The target is transcription elongation factor SPT4 from Macaca fascicularis. The site is a short strand together with the helical and loop surface around it, including the N-terminal segment.

Target sequence: ALETVPKDLRHLRACLLCSLVKTIDQFEYDGCDNCDAYLQMKGNREMVYDCTSSSFDGIIAMMSPEDSWVSKWQRVSNFKPGVYAVSVTGRLPQGIVRELKSRGVAYKSRDTAIKT

The starting design, a 65-residue minibinder: MPEIRAKSLEEALEIARKIWEEYKKKGLKLNPVEVYIIKNGKLLIPKPSPKNSKDNYVRIFVEKN

Folding the sequences together gives this model.
Amino acid sequence: ALETVPKDLRHLRACLLCSLVKTIDQFEYDGCDNCDAYLQMKGNREMVYDCTSSSFDGIIAMMSPEDSWVSKWQRVSNFKPGVYAVSVTGRLPQGIVRELKSRGVAYKSRDTAIKT
Amino acid sequence: MPEIRAKSLEEALEIARKIWEEYKKKGLKLNPVEVYIIKNGKLLIPKPSPKNSKDNYVRIFVEKN
């Protein structure tokens, strides 16, 4: 859990499915802590670029997601501890969205207009 | 928990790491650490802060870049 909090802040990306924030290298090395069964970013740098975004707003470090009202509001209550973006600009590629849908995985864009 | 002000996202995350590590070292139940970014005097999160969360949360505020 502690190791999932990024140490190098220059190459941060947010997962487009669950909004977890990690570096590109962390996503490639460990995959997404929540989504690897579906997105399979581990060992696949091209998939990391396809399934994450460098454009995100808002940071929530969730040590105990099940005990936080904010995690319920952001729909991350059932996810692993980590750092999460409030809003992630971008969408998963259509092919991946169809694959998720065929597997019964709900996908809602996390591109929310929380400013302005 | 008192509100913490950080000068940058980097500082805020380092503070969060230290708090997380301290709780783990002491064997205490992990508390949420919420990092909020303020832009032009306004929170990027439109919803209000969690109700009745005073003792269970650490909040770190970062003024926008």

All the structures and binding outcomes here are computed, and none has been measured.

On the target, the strand runs from I59 to M62, and a loop carrying M63, S64, D67 and S68 leads into a helix with W69, V70 and W73. L2, V5 and L9 lie in the N-terminal loop, and V86 in a later one. Each trial makes one or two swaps in the best binder so far, which I call the template, and is compared with it.

Trial 1 is W20→E, in the binder's first helix, and for binding it is predicted to be detrimental. A large aromatic side chain gives way to an acid. Neither this variant nor the start can be placed reliably on the target, so contacts cannot explain the result. The start remains the template.

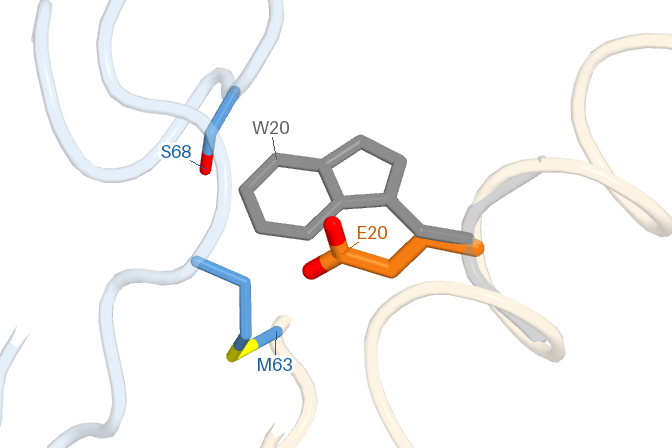
W20→E near target M63 and S68, with the old binder laid onto the new pose, the old side chain in gray, the new one in orange and target residues in blue. Each close-up shows one of several predicted models, with close polar atoms joined by dashes; a bond that most other predictions lack is treated as absent in the text.

Trial 2 is P32→S + V35→I, both in the binder's second strand, and the modelled interface is likely better than the template's. There is now a credible pose, with S32 against target M62, while I35 touches target I59 and shares a backbone hydrogen bond with it. Proline lacks a backbone NH and fits strands poorly, so removing it may help the two strands pair, though neither swap is tested alone. Both carry forward.

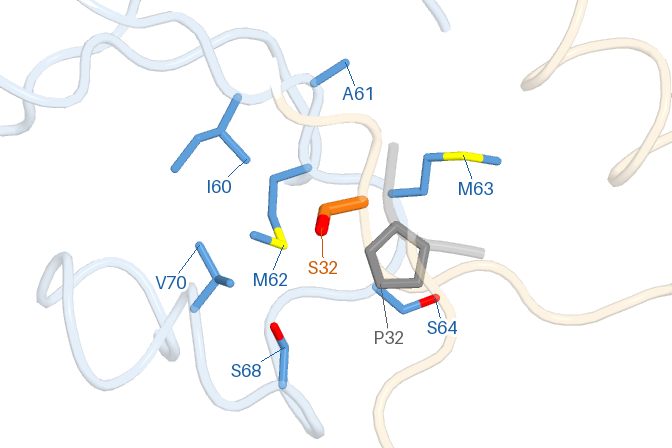
P32→S beside target I60 through S64, S68 and V70.

Trial 3 is R17→L, in the first helix, and honestly, the prediction looks like a slight improvement. Both side chains rest against target V5, and binder I45 loses its contact with target I114. An uncharged residue may simply be a better neighbor for valine than arginine is. L17 joins the template.

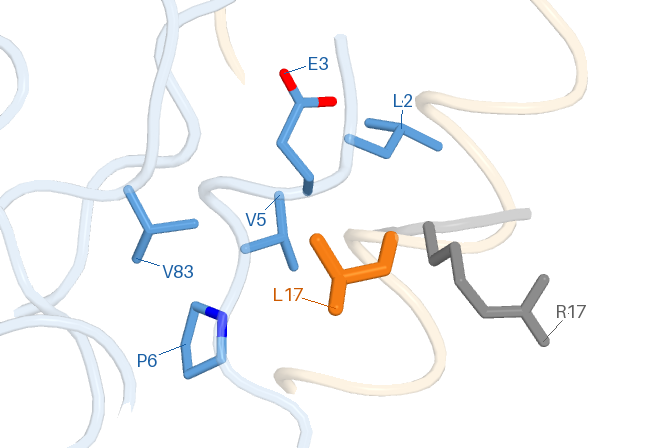
R17→L with target L2, E3, V5, P6 and V83.

Trial 4 combines a helix swap and a loop swap, W20→Y + K47→P, and is predicted to benefit binding. W20 touches target L2, A61 through M63, P81 and G82, whereas the smaller Y20 covers L2, E3 and M63. K47 has no lasting partner, but P47 lies against target W73, and proline rings generally sit well on aromatic faces. Binder Y36 also picks up target W73 and V86, and binder N31 gains a hydrogen bond to target S64. The credit belongs to the pair, and both swaps are kept.

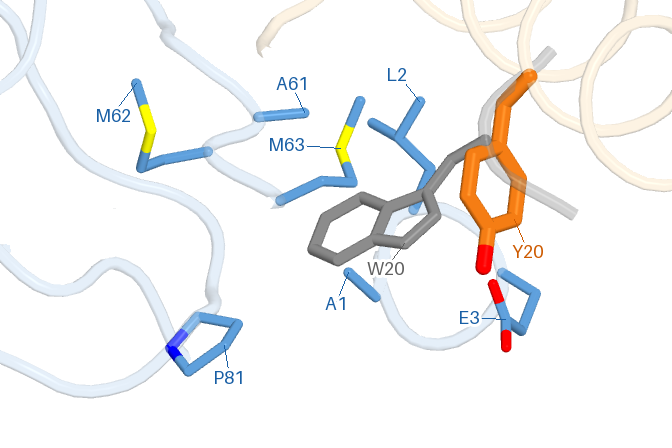
W20→Y among target L2, E3, A61, M62, M63 and P81.

Trial 5 is L17→K + D55→Y, and its computed interface is likely on a par with the template's. L17 contacts target L2 and E3 at this stage, while K17 only grazes L2. In a binder loop, D55 touches target S68 and W69 and hydrogen-bonds to the W69 backbone. Y55 gives up that bond but extends the packing to target D67. Gains and losses may cancel, and the template is unchanged.

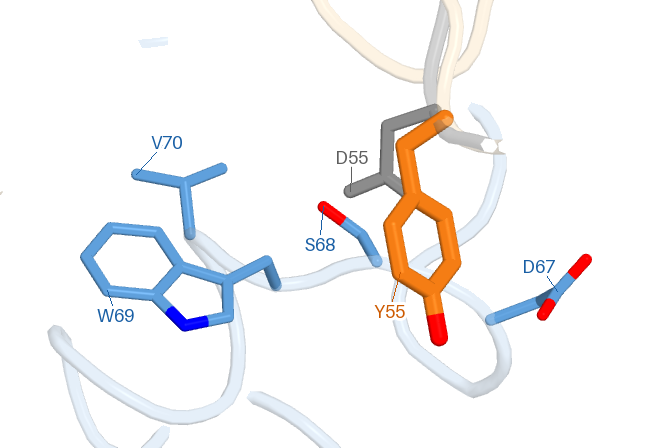
D55→Y next to target D67, S68, W69 and V70.

Trial 6, A16→W + D55→H, looks like a step backward in the prediction. In the binder helix, A16 hardly reaches target L2, whereas W16 spreads over V5, P6, A61 and V83. H55 keeps the bond to the target W69 backbone and adds bonds to D67. Elsewhere, though, binder K29 loses its salt bridge to D67, and binder L9 and L30 come off target I59 and M63. The new contacts may come at the expense of better ones, but I can't assign that to either swap. Neither is kept.

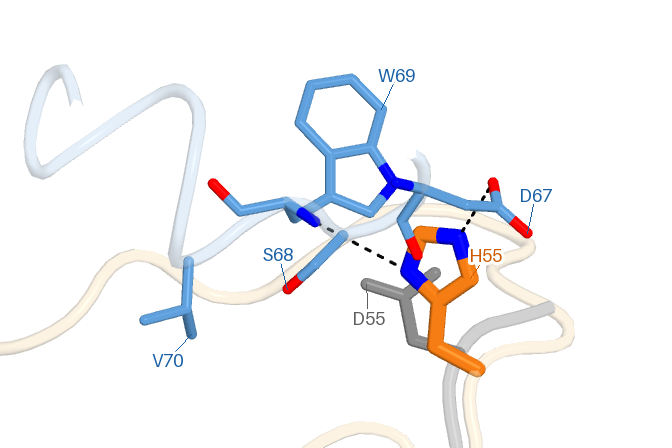
D55→H next to target D67, S68, W69 and V70.

Trial 7 is the loop swap S49→Y, and it is expected to be beneficial for binding. Serine makes no consistent contact, while tyrosine reaches target W69, and covering that indole with another ring plausibly explains the gain. Binder P47 now meets W69 too, and P46 meets target W73. Binder N31 trades a hydrogen bond to target S64 for one to S68, and some packing against target I59 is lost. Y49 goes into the template.

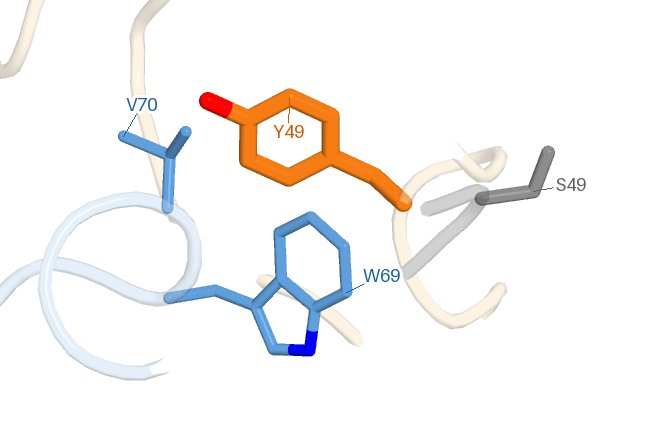
S49→Y with target W69 and V70.

Trial 8 is I35→Q + P46→M, and the predicted interface is likely far worse than the template's. Q35 retains the backbone bond to target I59 and even packs against it, but it replaces a branched, strand-favoring residue with a polar one. M46 gives up proline's contact with target W73 and makes a backbone hydrogen bond to target T116. A weaker strand, a looser loop or both could be responsible. Both swaps are dropped.

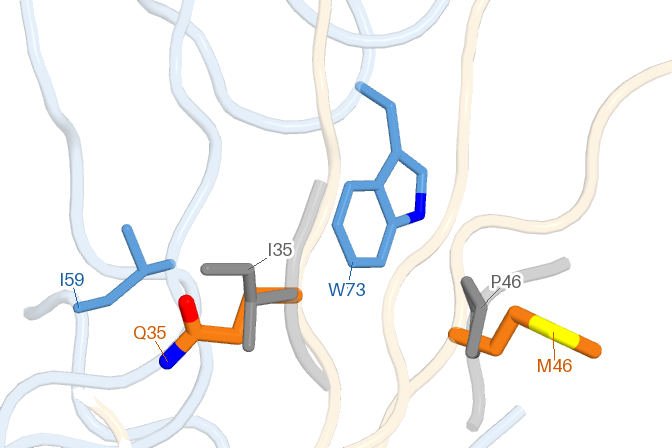
I35→Q + P46→M with target I59 and W73.

Trial 9 is L17→N, which, as modelled, looks like a small improvement. In the current template, L17 no longer holds a steady contact. Asparagine touches target V5 and hydrogen-bonds to its backbone, and binder Y20 gains a bond to the backbone of target L2. A short amide seems to suit the available backbone groups of this loop. N17 carries forward.

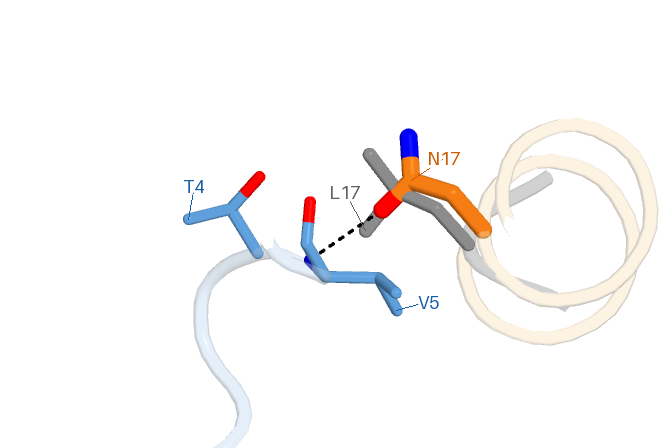
L17→N beside target T4 and V5.

Trial 10 is P47→W, predicted to be slightly detrimental to binding. Proline touches both target W69 and W73, but tryptophan reaches only W73. Binder P46 and Y49 also lose their contacts with these rings, while binder L44 and I45 find new contacts. The bulkier residue probably disturbs the fit of the whole loop, with partial compensation. P47 stays.

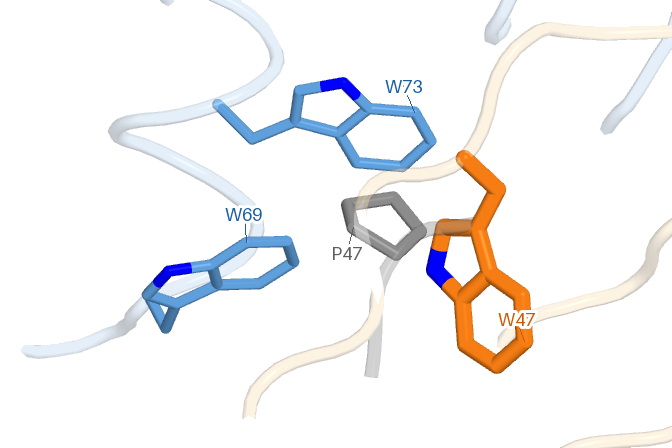
P47→W with target W69 and W73.

Trial 11 is V33→F + P50→E, and the computed interface is likely much worse than the template's. In the strand, F33 keeps the backbone bond to target A61 and adds contact with M63. In the loop, E50 still touches target W69, but puts a charge where a nonpolar ring was. Binder N31 loses its bonds to target S64 and S68. Crowding at the strand or a more flexible loop could each explain the drop, and neither swap is kept.

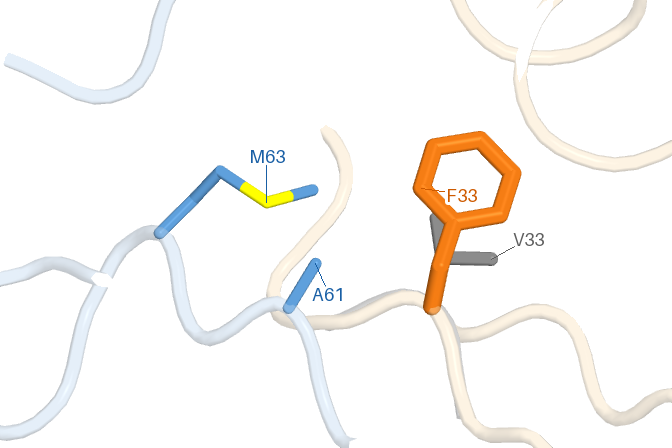
V33→F beside target A61 and M63.

Trial 12 is N31→I, in the loop just before the binder's second strand, and frankly the prediction looks like a step back. Both residues make backbone bonds with target M63 and S64. Asparagine also hydrogen-bonds to target S68 and the D67 backbone, which isoleucine's side chain cannot do, so it merely leans on S64 and S68. Binder P46 and P47 lose target W73 and W69, respectively. The template keeps N31.

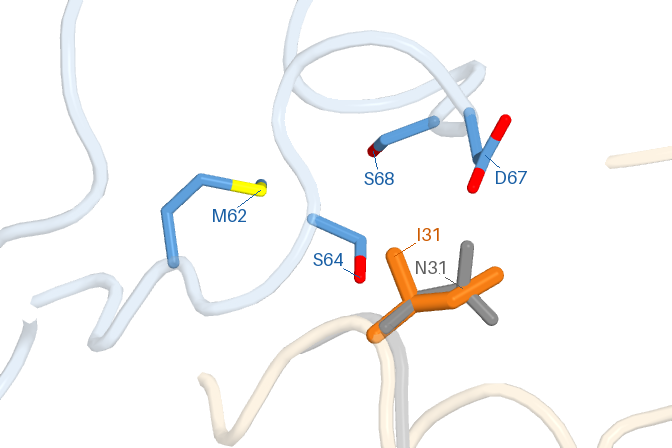
N31→I with target M62, S64, D67 and S68.

Trial 13 is N31→L, and its expected effect on binding is detrimental. The backbone bonds to target M63 and S64 survive, but the hydrogen bonds to D67 and S68 become plain packing, and the same proline contacts disappear. Since two differently shaped hydrophobic residues both fall short, the missing amide is the likely cause. N31 stays.

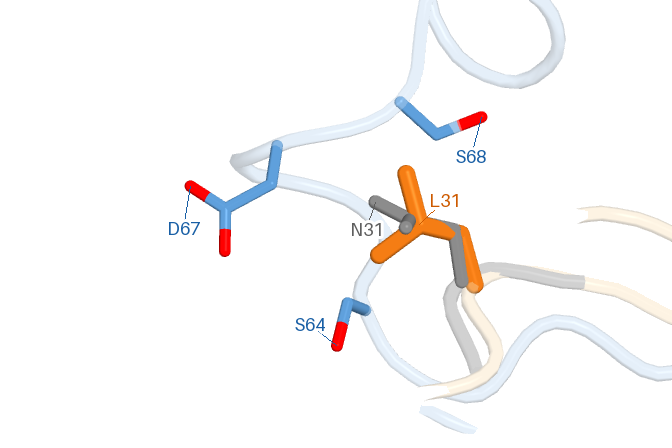
N31→L with target S64, D67 and S68.

Trial 14 is the strand swap S32→I, and the modelled interface is likely far worse than the template's. Serine only brushes target I60 through M63 and V70, whereas isoleucine presses on I60, M62 and V70. The binder shifts, and its N17 and Y20 lose their bonds to the target's N-terminal backbone. I read this as too little room for a bulky side chain. The swap is dropped.

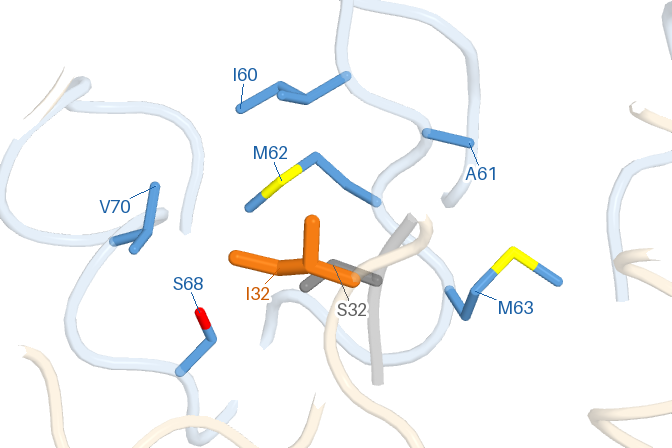
S32→I among target I60 through M63, S68 and V70.

The best design of the series is the template from trial 9, which differs from the start by R17→N + W20→Y + P32→S + V35→I + K47→P + S49→Y. It is predicted to bind far better than the start, and its interface is modelled with confidence.

Final sequence: MPEIRAKSLEEALEIANKIYEEYKKKGLKLNSVEIYIIKNGKLLIPPPYPKNSKDNYVRIFVEKN

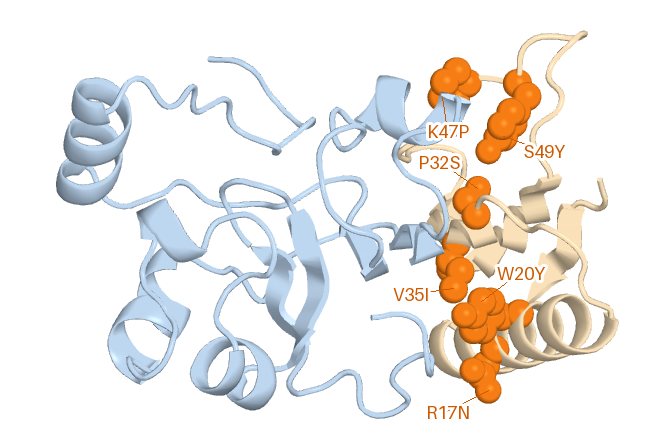
The final complex, with the target in pale blue, the binder in pale orange and the side chains that differ from the start as orange spheres.

For this target, the predictions favor a binder strand that pairs with target I59 and A61 through binder I35 and V33, with a small residue such as serine at 32. Just before it, they favor asparagine at 31 to hydrogen-bond with target D67 and S68. Target W69 and W73 are best covered by rings, here binder Y36, P46, P47, Y49 and P50. Along the binder helix, N17 and Y20 offer hydrogen bonds to the target's N-terminal backbone, while binder L9, E10 and L13 sit against target L9.

The predictions argue against aliphatic replacements at binder position 31, bulk at 32, glutamate at 20 and, mildly, tryptophan at 47. They also disfavor A16→W + D55→H and, strongly, I35→Q + P46→M and V33→F + P50→E, although those verdicts apply only to the pairs. When a swap adds contacts, check that the existing hydrogen bonds and ring packing survive it.